# Editing a nanobody against a Campylobacter rhodanese domain protein

The target is a rhodanese domain-containing protein from Campylobacter, possibly just one domain of it.

Target sequence: MRKILLLGAAAAMAFAEISTVQVSPEAIKNYEQIVDIRTPAEWMETGVIKGAKTITFNATDKEGFLNELKANVDLKKPVALICRSGRRSAAAAMMIDSPELNIINLDGGMGSLINQGYKTTPYQK

Starting nanobody (VHH): QLQLVESGGGLVQAGGSMRLSCAASRNIARSLVGWHRQAPGKQRELVAKILGDDTDYADSVKGRFTISRDNTKNTVYLQMNSLKVEDTAVYYCAAFSSRLDNLYWGQGTQVTVSS

Here is the predicted structure of the unmutated complex.
């Protein structure tokens, strides 16, 4: 049993440690806010996780990506990012990492999740 | 492929300075580049990042470390001043290539700060 964490009293860090979680149908149930950062073509091809927000990652436009996140999710709560394999979501997490954000990288991506038998929801514009 | 090679590490006395270099095999002027470090028994942590002219730093290094870029050499630097024993780690650079849609890592350079 670990000591209780003092929420809000923890040492402030300029960069939060990026949390990486191996994706599975069970693991995604732990996250209220999942953002699929792939392209529209990819969403149409495979579908998405039920309830996920869809925001394409642009590695050259940090402000644009953050603005789209603010418009679609509550940044005061954990936000899980998922792409095809985990590489784009790891880069996105590095790009936006700050002490005010709790970003989770879902490693293995939609590829791994679907291969584990997860039934996606069709993407509708 | 993008290759990244770190250099400039070594042994330095506490209070000293050292500059690390991350040389890229391709143009990284518009790439997100981060310097990370991993001390023995600890997780790898981001210490500095640069995207275009936008720079940011971990609180533990702010005011002591400076990230910079020389686009004519495809090289990103980490100038480390006022070094502390706690800065001892393997330092890695990472760069994301939008064209190759991938995050690339160097092999790392050891920095050892002695008291």

The site includes target helix residues K62, R87, R88, A91, M94 and M95, with loops around F15, N58 and D97. Numbering is sequential along each chain, not by an antibody scheme. Every structure and binding effect here is computed rather than measured. All edits are to the binder, and each design is compared with the incumbent, the best so far.

## S to Q at position 98

In CDR3, S98 only grazes target A59 and T60. With Q here, the binder is predicted to hold the target more tightly.

Q98 rests against target N58 and A59 and hydrogen-bonds to N58 and the A59 backbone, while binder Q43 leaves target E17. The longer amide probably reaches partners that serine cannot. This design becomes the incumbent.

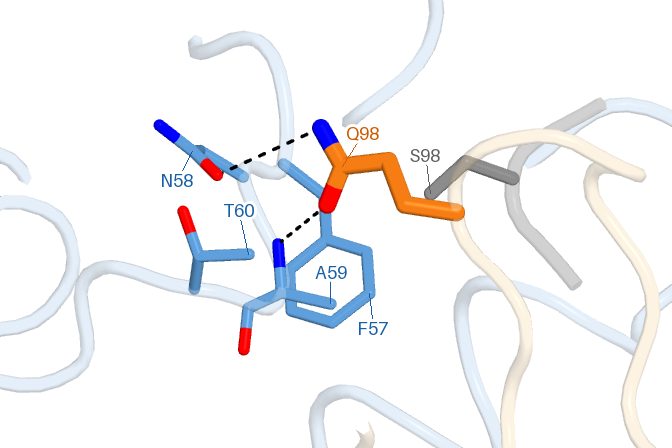
S (gray) to Q (orange) at position 98, with target F57, N58, A59 and T60 in blue. The close-ups each come from a single predicted structure, whose polar contacts are dashed; a bond that most other predictions lack is treated as absent in the text.

## L to F at position 103

CDR3's L103 lightly brushes target R87, A90 and M94. The F variant's modelled grip neither tightens nor loosens appreciably.

The ring lies against target A90, A91 and M94, but binder N102 loses its hydrogen bond to target R87, perhaps offsetting the added packing. The incumbent stays.

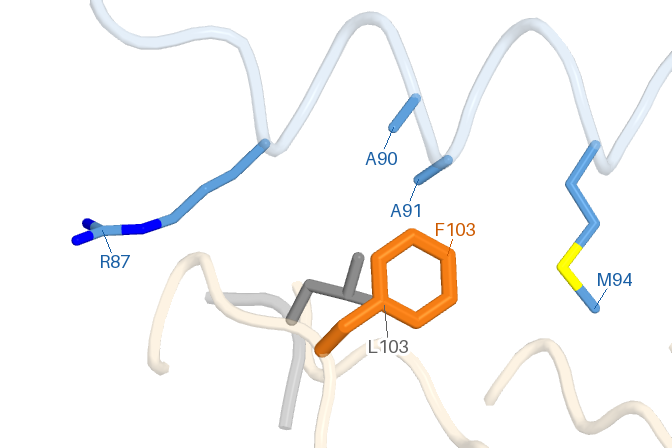
L to F at position 103, with target R87, A90, A91 and M94.

## D to R at position 56

In CDR2, D56 sits against target F15. With R here, predicted binding heads sharply downward.

No reliable pose emerges, so contacts cannot explain what the charge reversal does. The edit is not kept.

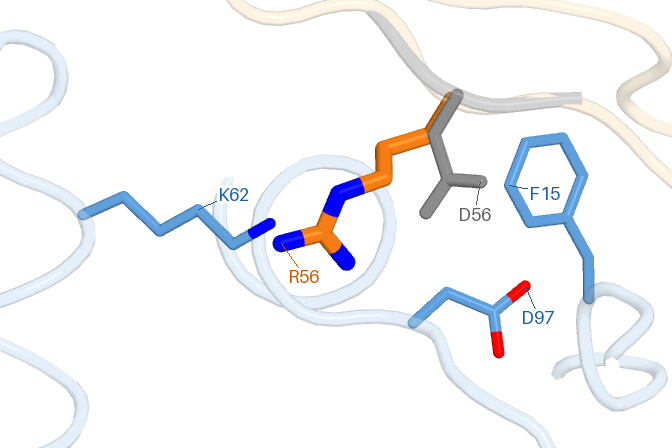
D to R at position 56, laid onto the earlier pose, with target F15, K62 and D97.

## F to D at position 96, D to Y at position 101

In CDR3, F96 nestles among target F57, A59, R88 and A91, and D101 forms a salt bridge with R88. This pair is predicted to bind far more loosely.

The binder cannot be placed with confidence. Burying a carboxylate in place of a ring and removing a salt bridge could both be costly. Neither edit carries forward.

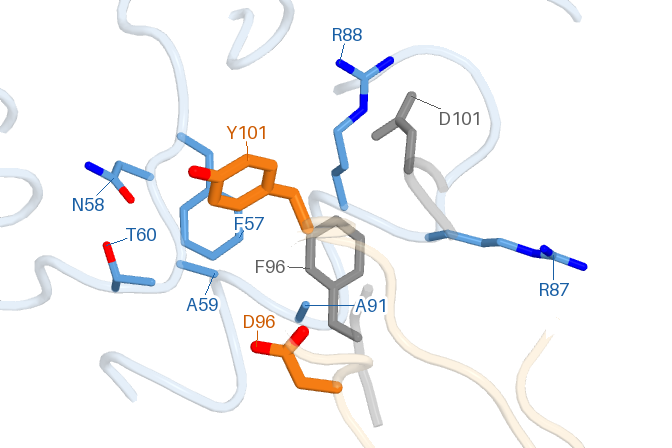
F to D at position 96 and D to Y at position 101, with target F57, A59, R88 and A91.

## L to S at position 32, D to T at position 101

CDR1's L32 leans on target M94 and M95, while binder D101 pairs with target R88. The variant's computed grip loosens greatly.

Its pose is uncertain. Serine offers methionines little nonpolar surface and threonine has no charge, so either edit may be responsible. The incumbent stands.

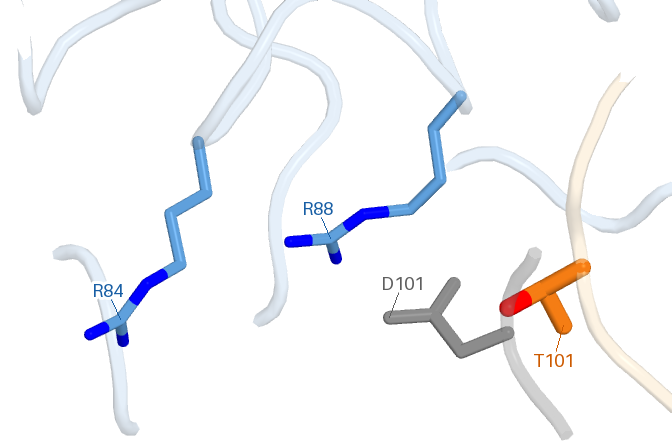
D to T at position 101, with target R84 and R88.

## G to K at position 34, L to I at position 51, D to N at position 56

CDR1's G34 scarcely reaches target M94. In CDR2, L51 contacts target M95 and D56 contacts target F15. The predicted direction for binding is steeply downward.

There is no dependable pose. Lysine may not fit where glycine sits, but its effect is not isolated. All three edits are dropped.

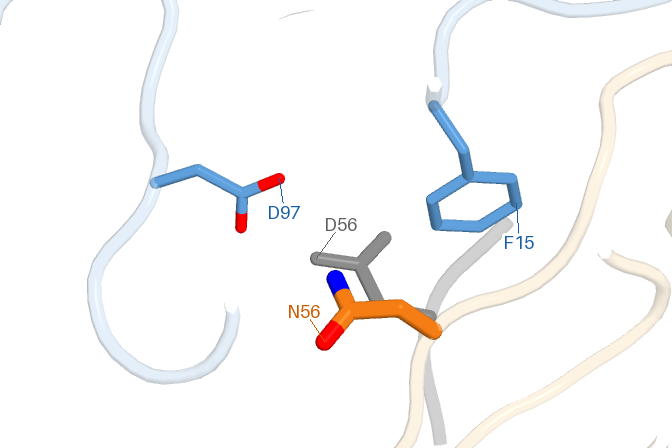
D to N at position 56, with target F15 and D97.

## D to M at position 56, Q to H at position 98

Binder D56 touches target F15, and binder Q98 hydrogen-bonds to target N58 and A59. This design is expected to bind much more loosely.

No convincing pose is found. Histidine may fail to reproduce the amide's bonds, though the methionine could matter as much. The incumbent is unchanged.

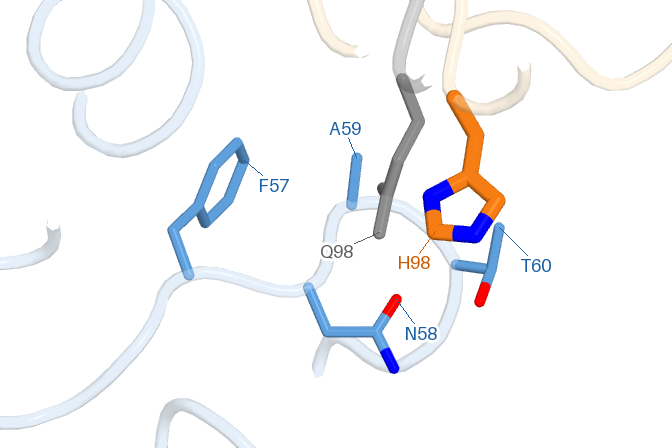
Q to H at position 98, with target F57, N58, A59 and T60.

## A to G at position 29, Q to S at position 98

CDR1's A29 has no lasting target contact, while binder Q98 bonds to target N58 and A59. The modelled grip stays about the same.

S98 merely skims target A59, and G29 makes no steady contact. Binder L103 gains target A91, and binder D54 loses its salt bridge to target K62. Glutamine's earlier advantage thus appears to depend on context. The incumbent keeps A29 and Q98.

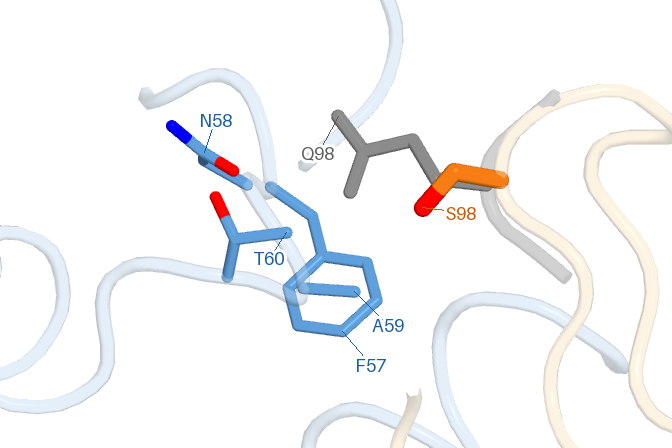
Q to S at position 98, with target F57, N58, A59 and T60.

## F to W at position 96, D to W at position 101

Binder F96 contacts target F57, A59, R88 and A91, and binder D101 pairs with R88. With two tryptophans, predicted binding moves downward.

W96 keeps those neighbours and adds target R87. W101 meets target T39, E42 and R88, without a salt bridge. Binder N102 loses target R87, and binder Q98 loses its packing against target A59. Extra bulk apparently does not repay the lost interactions, and both edits are dropped.

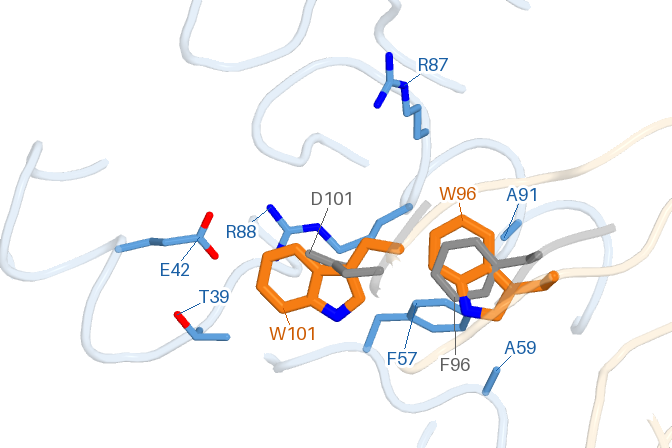
F to W at position 96 and D to W at position 101, with target T39, E42, F57, R87 and R88.

## D to E at position 54, D to S at position 56, Q to D at position 98

CDR2's D54 forms a salt bridge with target K62. Binder D56 touches target F15, and binder Q98 bonds to target N58 and A59. The prediction is for far looser binding.

Without a trustworthy pose, the cause remains open. The incumbent stays.

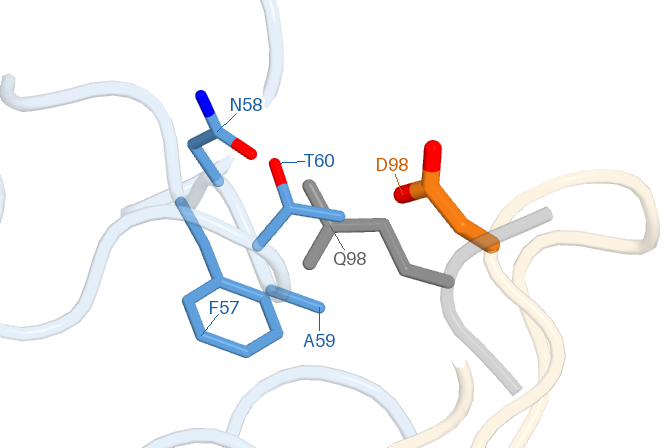
Q to D at position 98, with target F57, N58, A59 and T60.

## D to R at position 56, L to F at position 103

Binder D56 rests on target F15, and binder L103 grazes target R87, A90 and M94. The variant's predicted grip tightens.

R56 forms salt bridges with target E17 and D97, bonds to the D97 backbone, and lies along target F15, S98 and P99. F103 meets target M13, A91 and M94. Framework H36 and L46 also gain target M13, although binder K49 and N102 each lose a hydrogen bond.

Alone, the arginine fares far worse and the phenylalanine changes little, so the gain belongs to the pair. Perhaps the ring settles the binder where arginine can reach the acidic residues. This becomes the incumbent.

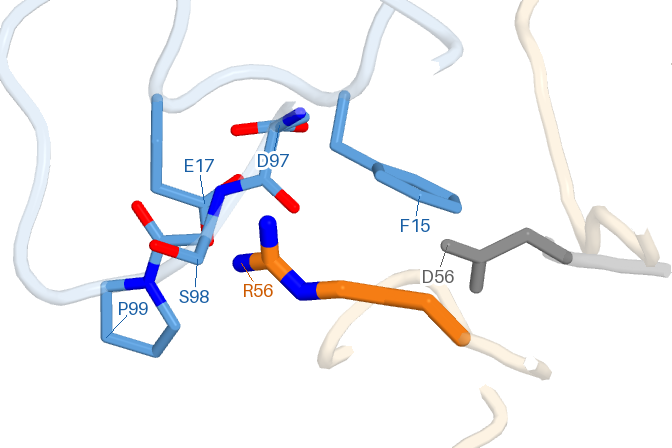
D to R at position 56, with target F15, E17, D97, S98 and P99.

## Y to E at position 57, S to D at position 97, N to S at position 102

CDR2's Y57 brushes target F15. In CDR3, S97 has no persistent contact and N102 lies against target R87. Computed binding moves upward.

The new side chains make little or no contact, so they do not directly explain the gain. Elsewhere, binder K49 regains its bond to the target D97 backbone, while binder R56 loses packing there. Binder Q98 trades a bond to the target F57 backbone for one to N58. All three edits carry forward.

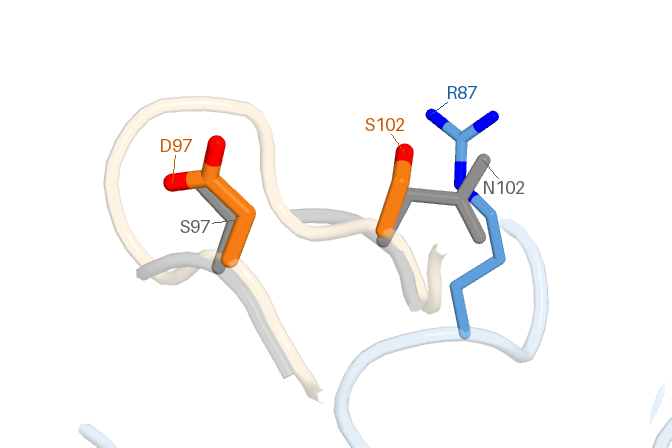
N to S at position 102 and S to D at position 97, with target R87.

## R to G at position 56

Binder R56 pairs with target E17 and D97 and touches target F15, S98 and P99. The G variant's expected grip is about unchanged.

G56 only skims target M13 and F15, and framework H36 and L46 lose contacts with target A12 to A14. New interactions may compensate: binder E57 bonds backbone to backbone with target M13, binder K62 meets target A14, and binder S102 bonds to target R87. The incumbent retains R56.

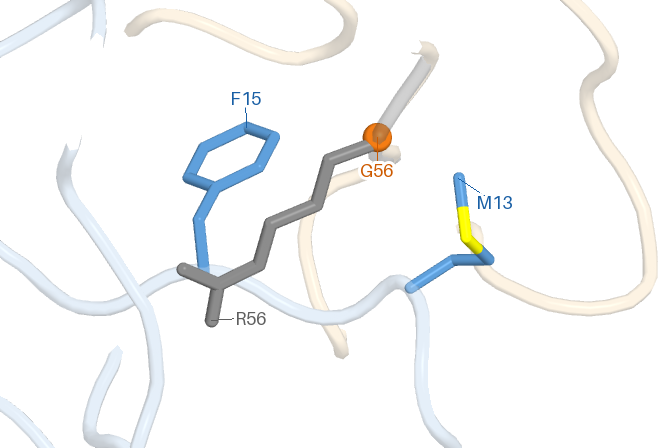
R to G at position 56, the old binder laid onto the new pose, with target M13 and F15.

## Q to E at position 98, S to N at position 102, F to L at position 103

Binder Q98 bonds to target N58 and A59, binder S102 grazes target R87, and binder F103 contacts target M13, A91 and M94. Predicted binding falls steeply.

The pose shifts. N102 bonds to target R87, but E98 hardly reaches its loop, L103 moves to target R87 and A90, and framework contacts with target A12 to A14 are lost. Losing ring and amide together may unseat the binder. The incumbent stands.

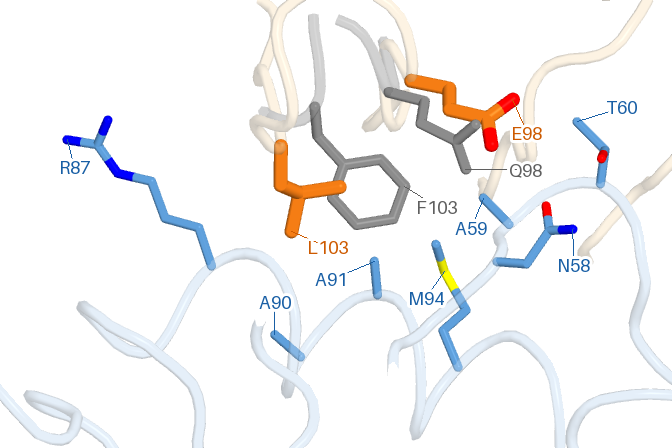
F to L at position 103 and Q to E at position 98, with target N58, A59, R87, A91 and M94.

## K to W at position 49, D to E at position 54

CDR2's K49 touches target F15 and M94 and hydrogen-bonds to the target backbone at M94, M95 and D97. It sits near the like-charged target K62, which pairs with binder D54. This design is predicted to bind far more loosely.

No reliable pose results. Lysine probably caps exposed carbonyls at the helix end, which tryptophan would do poorly, but the glutamate may contribute too. Neither edit is kept.

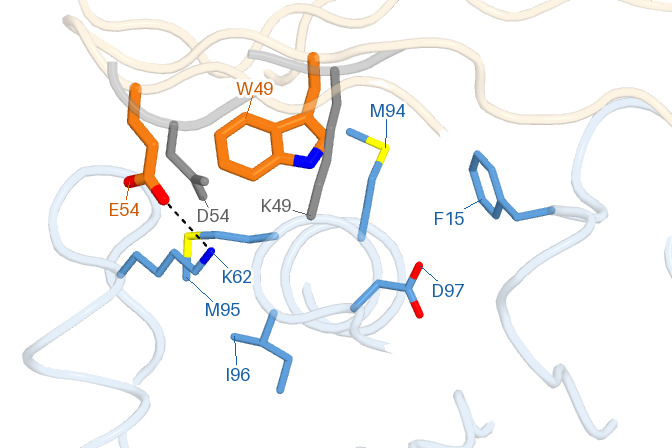
K to W at position 49 and D to E at position 54, with target F15, K62, M94, M95 and D97.

## R to L at position 56, Q to N at position 98, D to Q at position 101

Binder R56 pairs with target E17 and D97, binder Q98 bonds to target N58 and A59, and binder D101 pairs with target R88. The modelled grip loosens greatly.

L56 keeps only target F15, N98 scarcely reaches target A59, and Q101 hydrogen-bonds to target R88 without a charge pair. Binder S102 gains a bond to target R87, but framework contacts with target A12 to A14 go. The losses probably accumulate, and the incumbent stays.

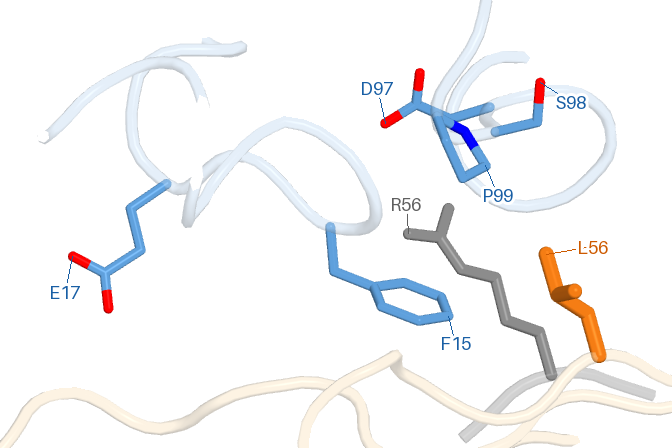
R to L at position 56, with target F15, E17, D97, S98 and P99.

## R to H at position 30, K to I at position 49

CDR1's R30 brushes target A59 and T60, and binder K49 bonds to the target backbone at M94, M95 and D97. The computed direction for binding is sharply downward.

H30 rests on target T60. I49 retains packing against target F15 and M94 but cannot make lysine's hydrogen bonds, and framework contacts with target A12 to A14 are lost. The missing bonds are a likely cause, though not isolated. Both edits are dropped.

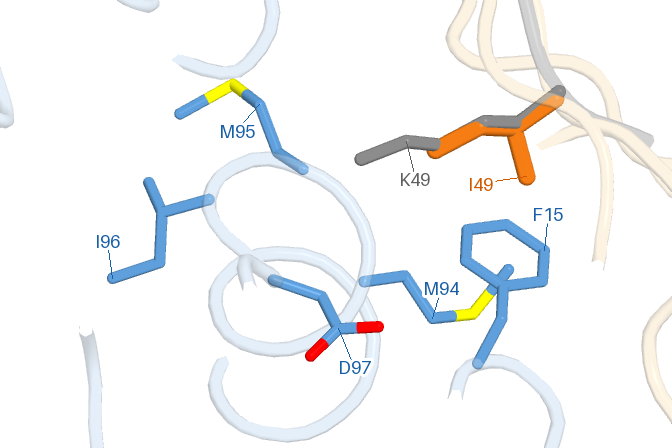
K to I at position 49, with target F15, M94, M95, I96 and D97.

## The resulting design and what the target wants

The best design carries R56, E57, D97, Q98, S102 and F103, and is predicted to bind far better than the start, with a confidently modelled interface.

Final sequence: QLQLVESGGGLVQAGGSMRLSCAASRNIARSLVGWHRQAPGKQRELVAKILGDDTREADSVKGRFTISRDNTKNTVYLQMNSLKVEDTAVYYCAAFDQRLDSFYWGQGTQVTVSS

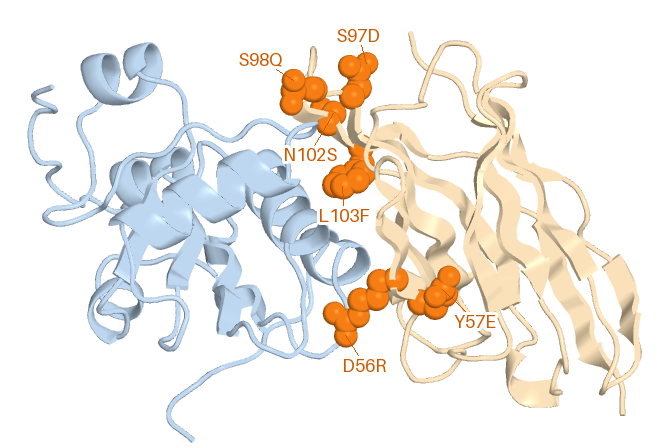
The final complex, target pale blue and binder pale orange, with side chains that differ from the start as orange spheres.

The predictions favor a nonpolar core: binder L32, L46 and L51 over target M94 and M95, F96 between target F57 and A91, and F103 joining framework H36 and W105 around target M13. Around that core they favor well-placed polar groups: lysine at binder position 49 for the helix-end backbone, acids at 54 and 101 for target K62 and R88, and a long neutral amide at 98 for the target N58 loop.

Arginine at binder position 56 suits target E17 and D97 when F103 is present, though glycine does about as well in the final background. The predictions disfavor that arginine without F103, and combinations that replace binder K49 or D101 or make the core polar. Most of those edits come in groups, so the blame on any single position remains an inference.